# Fitting a nanobody to a bacterial SH3b domain

This site on a bacterial SH3b domain-containing protein posed a mixed chemical problem. A nanobody had to cover exposed phenylalanines on a helix, fit against glycine-rich loops that offered mostly backbone, and accommodate acidic and basic side chains close together.

Target sequence: MNTRWFLVLLMVLIAHGAHADADGPDHWNVVGVAAGDVLNIRQEPSGTAAKIGEIPPDGTCVKNLRCVGGLTFEEFTTLSEAEQDEIKKERPRWCYIEYKGIKGWVAGRYLREGSCQQ

Starting nanobody: QVQLQESGGGLVAAGGSLRLSCAASGNISSIKFMGWYRQAPGKERELVASILSSGITTYADSVKGRFTISRDNAKNTVYLAMASLKPEDTAVYYCAAARVEYRGGRYYVDVNTIYWGQGTQVTVSS

Structure prediction before any mutation:
């Protein structure tokens, strides 16, 4: 049996296990939104896309459906903070969510892992 | 939320050894990344070593062969065994923990959900 084949198989198994645990949190909390402002829910993952709803600055129980963009694990562990900041500007995280029956895109910089329990 | 408690820092002579510990508590069921960073005065914080729940490890070149990271998944505790310590290893050492997302064939980090310890001082005297 070729040693390279064992290594490939192990990497695939690790990836599948990490994939199951790495789908992101089930829910988000809103962070970084000023009092008197809101987190816009948008039709597309872009700051210029049409607003279709909003979440208050203390919003919780924001259901996570999927995300795009953001910082990769490799970038986080190998690049400087300045380089990481540039990537976050170039490829900002956007997350498709559901909040009080509205599904849409929100800017990921305003989302932190949350829960939906008291 | 996740709380990180570091221990094991202190003053040690060059060539000596220390073992750092970091225990994670709280909502820890999906923490997949744990690691040690360090920050010396006037420098940026840098990754020293990391370990995934799978056991995969990463080391900075400057510590390779001298430091060993290990993890007890049942206790959600990560350890950094530091040997052959040098004065340039003097820094505040921070434990970090994060969830990672797998999507599109890559792992991603939610930087808003990286948890940090308070730090523990390691001082290596010559």
């Amino acid at each position: 049996m070729n040693t390279r084949w064992f290594l490939v198989l192990l990497m695939v198994l690790i990836a599948h296990g990490a994939h199951a645990d790495a789908d992101g949190p089930d829910h988000w909390n809103v962070v970084g939104v000023a009092a008197g402002d809101v987190l816009n829910i948008r039709q597309e993952p872009s700051g210029t896309a049409a607003k279709i709803g909003e979440i208050p600055p203390d919003g919780t129980c924001v259901k996570n459906l999927r995300c795009v963009g953001g910082l990769t694990f490799e970038e986080f562990t190998t690049l400087s903070e300045a380089e990481q900041d540039e990537i976050k500007k170039e490829r900002p995280r956007w997350c498709y969510i559901e909040y009080k029956g509205i599904k849409g895109w929100v800017a990921g910089r305003y989302l932190r892992e949350g829960s939906c329990q008291q | 939320q996740v709380q990180l408690q570091e221990s094991g820092g202190g003053l040690v002579a060059a060539g000596g050894s220390l073992r750092l510990s970091c225990a994670a508590s709280g909502n820890i069921s999906s923490i997949k990344f744990m690691g040690w960073y360090r920050q010396a005065p006037g420098k940026e914080r840098e990754l020293v070593a990391s370990i995934l729940s799978s056991g995969i490890t990463t080391y900075a070149d400057s510590v390779k062969g001298r430091f060993t990271i290990s993890r007890d998944n049942a206790k959600n505790t990560v350890y950094l065994a530091m040997a052959s310590l040098k004065p340039e290893d003097t820094a505040v050492y921070y434990c970090a923990a994060a969830r990672v997302e797998y999507r599109g064939g890559r792992y991603y980090v939610d930087v808003n959900t990286i948890y940090w310890g308070q730090g523990t001082q390691v001082t290596v005297s010559s």

All structures and binding effects here were computed, and would need experiments to confirm them. Numbering runs sequentially along each chain, without an antibody scheme. Every change was made to the best nanobody so far, called the incumbent.

## CDR3 and CDR2 at the target's loop, helix and strand

Trial 1 made Y108E in CDR3, where the tyrosine lay against target G70 and T72. The change was predicted to weaken binding greatly. No reliable pose emerged, so the cause was uncertain, but a charged carboxylate may have been a poor substitute for a ring resting on backbone.

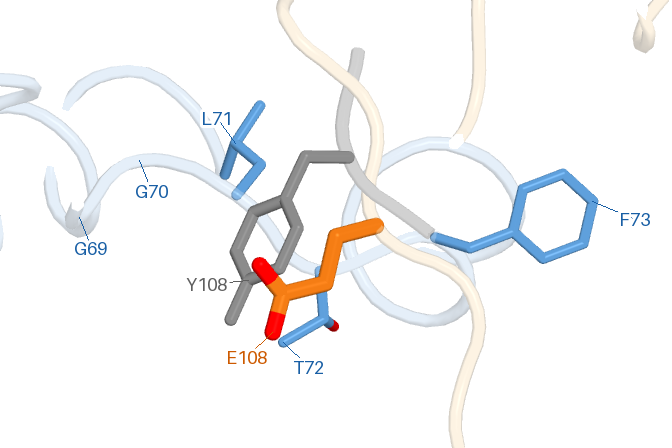
Y108E beside target G69 to F73, with the old side chain gray, the new one orange and target residues blue. In every panel, a dashed line is a polar contact in that particular model; only those that persist from model to model count as bonds in the text.

Trial 2 combined T58I+T113N. T58 in CDR2 had no steady contact, while T113 in CDR3 touched target E113 and hydrogen-bonded to its backbone. The calculation favored the pair, which became the incumbent. I58 reached target F73 and T77, and N113 bonded to the backbone of target L111 and E113 while touching R112. Either the nonpolar coverage or the extra hydrogen bond could have helped.

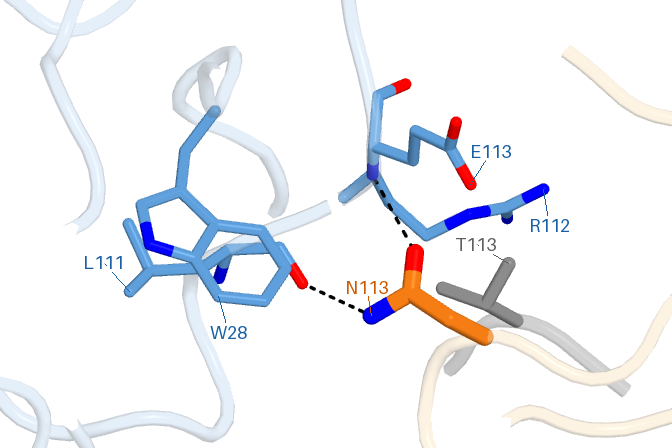
T113N with target W28, L111, R112 and E113.

Trial 3, N113S, shortened the side chain that made those two backbone bonds. Binding was predicted to diminish. Serine only grazed target E113, probably lacking the reach to bridge the strand.

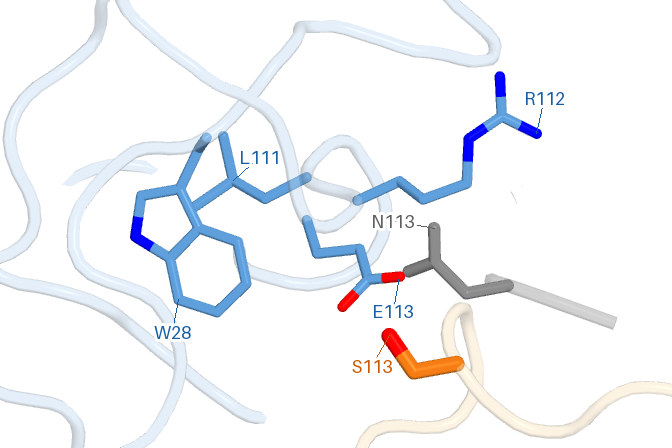
N113S with target W28, L111, R112 and E113.

Trial 4 tested Y108H, replacing a ring that now covered target G70, L71 and T72. It was strongly disfavored by the calculation. Histidine kept L71 and T72 but lost G70, suggesting that this loop needed a broader ring.

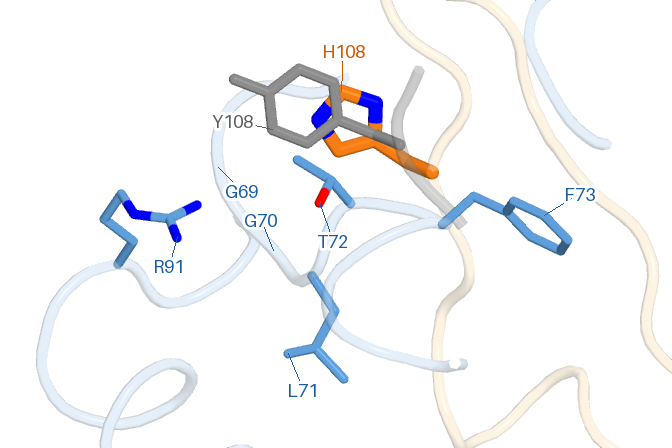
Y108H against target G69 to F73 and R91.

## The target's arginines and acidic loop

Trial 5 introduced N112D in CDR3, where asparagine had only brushed target R93, G108, R109, L111 and R112. This change was predicted to strengthen binding and was kept. Aspartate formed a salt bridge with target R93, so the likely benefit was complementary charge in a side chain of nearly the same shape.

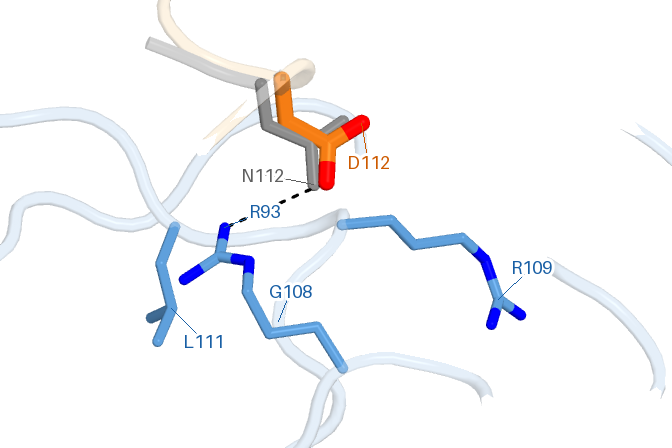
N112D among target R93, G108, R109 and L111.

Trial 6 paired N113D+Y115P. N113 bonded to the backbone of target L111 and E113, and Y115 also hydrogen-bonded to target E113. The pair was predicted to destabilize the complex severely. D113 gained a salt bridge with target R112, but those hydrogen bonds vanished, proline made no steady contact and the pose shifted. Aspartate cannot donate bonds as an amide does, and proline restricts the backbone, so either could have been responsible.

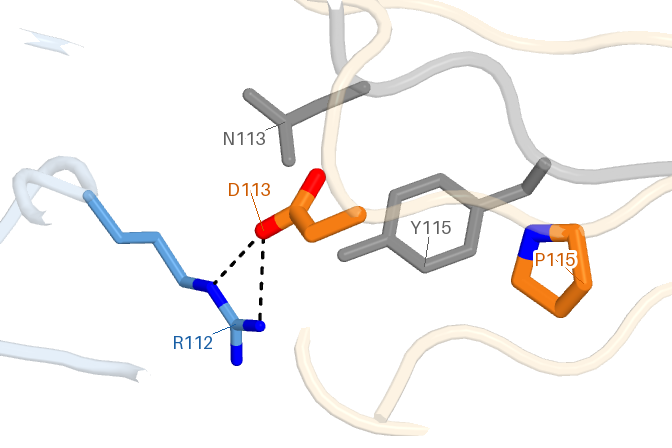
N113D+Y115P near target R112, with the old binder laid onto the new pose.

Trial 7 made S30D+Y102H. S30 in CDR1 touched target D23 and bonded to the G24 backbone, while Y102 in CDR3 scarcely met target D23. By the model, this variant was less likely to bind. H102 made a backbone hydrogen bond to target D23, but D30 kept only a faint contact with G24. Repulsion between the aspartates was a plausible cause.

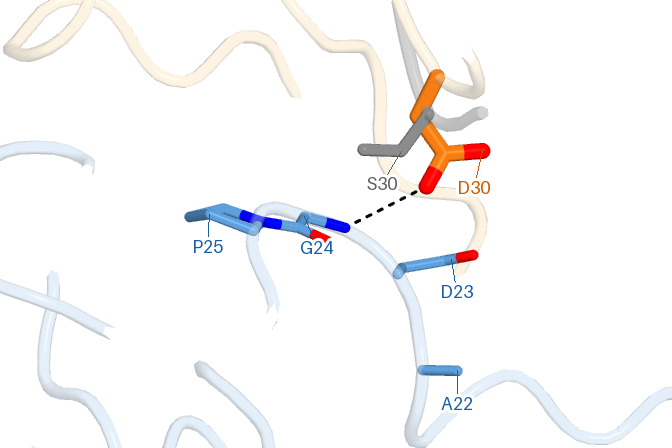
S30D beside target A22, D23, G24 and P25.

## CDR3 along the strand and neighboring loops

Trial 8 brought R103Y+I114L. R103 rested on target V68 and bonded to the backbone of C67 and G69, and I114 touched target F76. Together the changes were predicted to boost binding, and both were carried forward. Y103 retained the V68 and G69 contacts, and L114 stayed on F76. With no new partners, the contacts did not explain the gain.

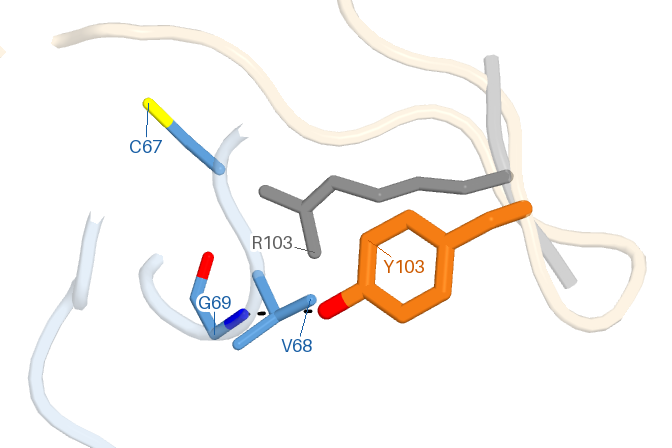
R103Y with target C67, V68 and G69.

Trial 9, Y102S, removed a ring that only skimmed target D23. Predicted binding was essentially unchanged, and the incumbent stayed. Serine had no steady contact, although binder R106 gained a salt bridge with target E75. The ring apparently contributed little.

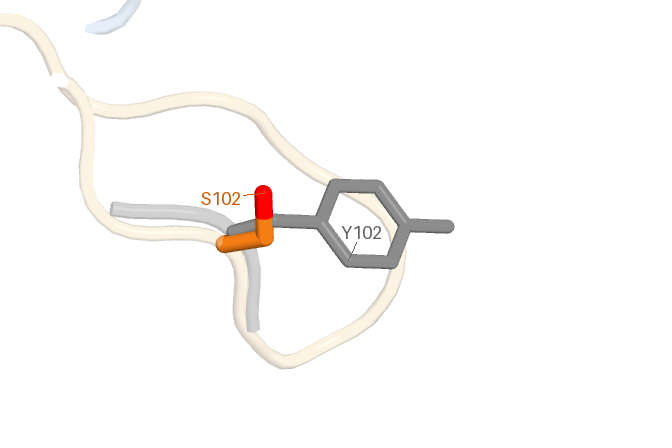
Y102S, with no target residue close enough to be drawn.

## CDR1 and CDR3 around the acidic loop

Trial 10 combined S29R+S30N+R99Y+D110N. S29 had no steady partner, and S30 touched target D23. R99 lay on target G24 and P25 and formed a salt bridge with E113, while D110 formed one with target R93. The set was predicted to stabilize the complex and became the incumbent.

R29 now paired with target D26, and N30 bonded to the backbone of target A22, D23 and G24. Y99 and N110 kept their predecessors' partners, with hydrogen bonds replacing the salt bridges. A better CDR1 fit to the acidic loop may have contributed, but no change was tested alone.

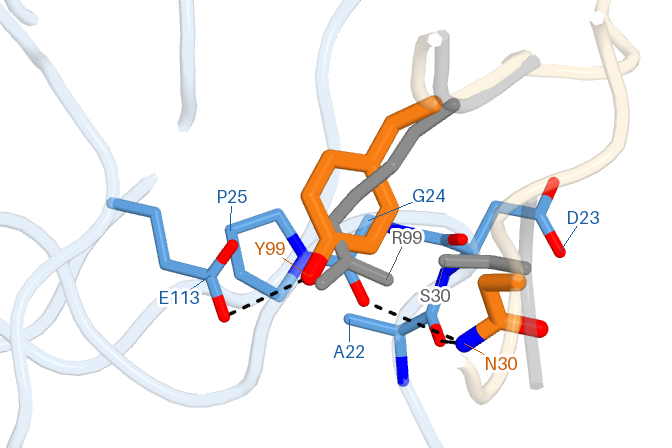
R99Y+S30N with target A22 to P25 and E113.

Trial 11 tried V100H+N110Q. V100 lightly touched target D23, and N110 hydrogen-bonded to target R93. The model made this variant far less likely to bind. H100 settled against target D23 as binder N30 lost its packing there, and Q110 made only glancing contacts. The larger side chains may have disturbed a close polar fit.

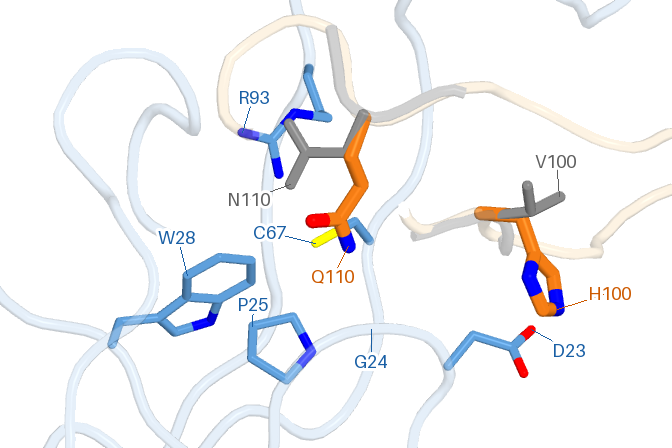
N110Q+V100H among target D23, G24, P25, W28, C67 and R93.

Trial 12 made E101F+N113K. E101 touched target C67 and the like-charged D23, while N113 lay on target R112 and bonded to the E113 backbone. Binding was predicted to weaken sharply. F101 spread over target D23, G24, W28 and C67, but K113 had no steady contact and the pose moved. Lysine near a target arginine may have outweighed any relief from removing the acid.

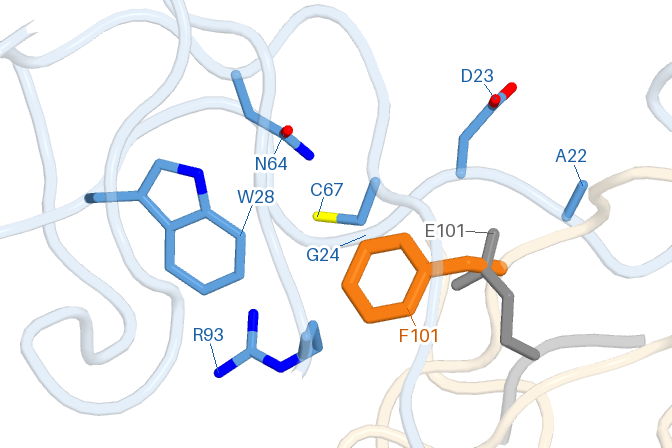
E101F with nearby target residues, including D23, G24, W28 and C67.

Trial 13, Y99F, removed the hydroxyl from a tyrosine that covered target G24, P25 and E113 and hydrogen-bonded to the last. The calculation showed no clear preference, so tyrosine remained. Phenylalanine kept the packing without the bond, implying that the ring mattered more than its hydroxyl.

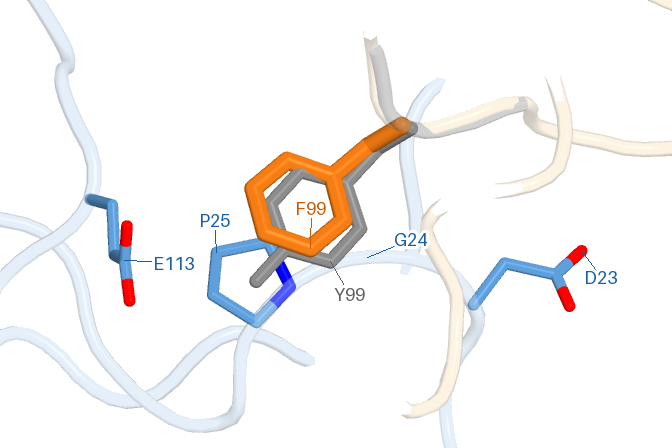
Y99F beside target D23, G24, P25 and E113.

## The aromatic face of the helix

Trial 14 combined N30S+F33V+I58M+L114I. N30 bonded to the acidic loop's backbone. On the target helix, binder F33 covered F73 and F76, I58 covered F73, T77 and T78, and L114 met F76. The set was disfavored by the calculation. S30 kept a backbone bond only to target G24, V33 lost target F76 and M58 lost target T78, while I114 held its contact. Several small losses probably added up.

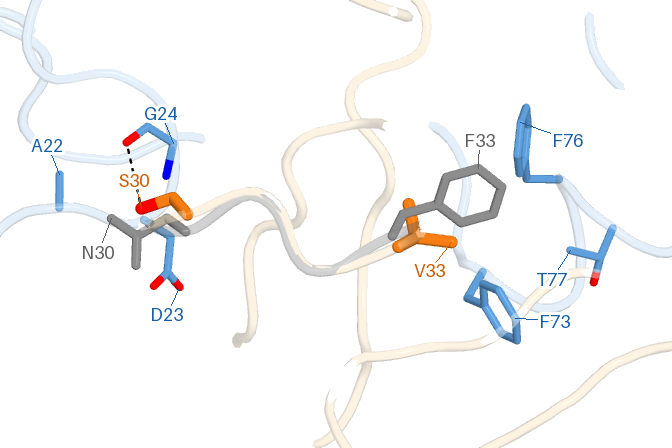
N30S+F33V with target A22, D23, G24, F73, F76 and T77.

Trial 15 made F33I+S50Y+Y108R+L114F. F33 touched both target phenylalanines, S50 touched target F73, L114 touched target F76, and Y108 lay along target G69 to T72. The changes were predicted to diminish binding greatly. Y50 added target T77 and F114 stayed on F76, but I33 lost F76. R108 bonded to the target G70 backbone, yet covered less of the loop and approached the positive target R91. That fitted the earlier losses at position 108, though the blame could not be assigned to one change.

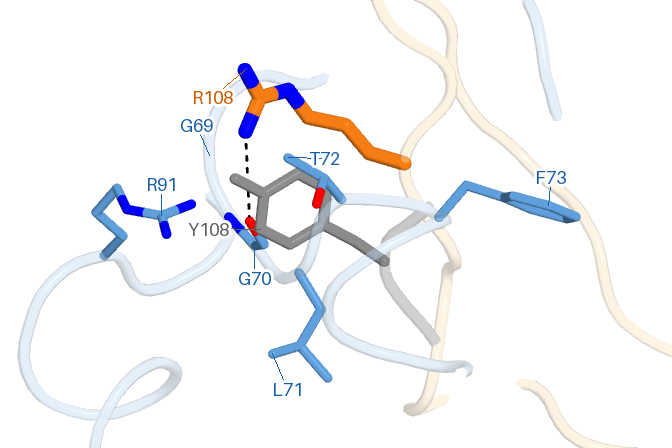
Y108R beside target G69 to F73 and R91.

## The whole interface

The best design came from trial 10 and carried S29R+S30N+T58I+R99Y+R103Y+D110N+N112D+T113N+I114L. It was predicted to bind far more strongly than the start, with a confidently modelled interface.

Final nanobody: QVQLQESGGGLVAAGGSLRLSCAASGNIRNIKFMGWYRQAPGKERELVASILSSGITIYADSVKGRFTISRDNAKNTVYLAMASLKPEDTAVYYCAAAYVEYYGGRYYVNVDNLYWGQGTQVTVSS

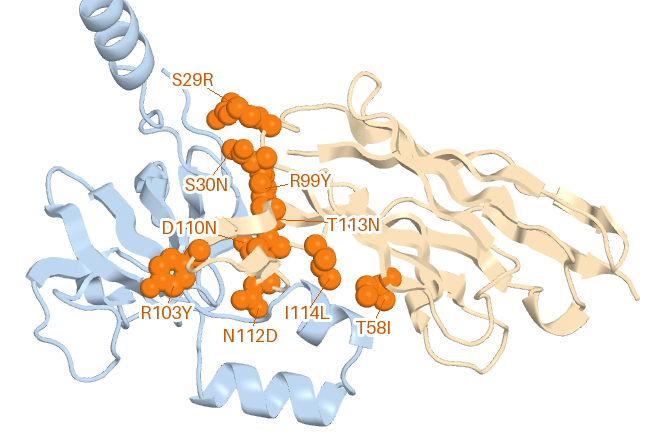
The final complex, with the target pale blue, the binder pale orange and side chains that differ from the start as orange spheres.

The predictions favored a CDR3 laid along the target's glycine-rich loop, with binder Y107 and V109 pairing backbone to backbone with target F73 and L71. Single changes gave the clearest preferences: a broad aromatic ring at binder position 108, aspartate at 112 facing target R93, and asparagine over serine at 113 to reach the strand's backbone.

Grouped changes suggested large nonpolar residues at binder positions 33, 58 and 114 over target F73 and F76. They also pointed to arginine at 29 and asparagine at 30 by the acidic loop, and asparagine at 110 by target R93. Either tyrosine or phenylalanine served at 99, and 102 tolerated serine.

The predictions disfavored replacing binder Y108, and went against variants with an acid at 30, either charge at 113, smaller residues at 33, or larger ones at 100 and 110 together.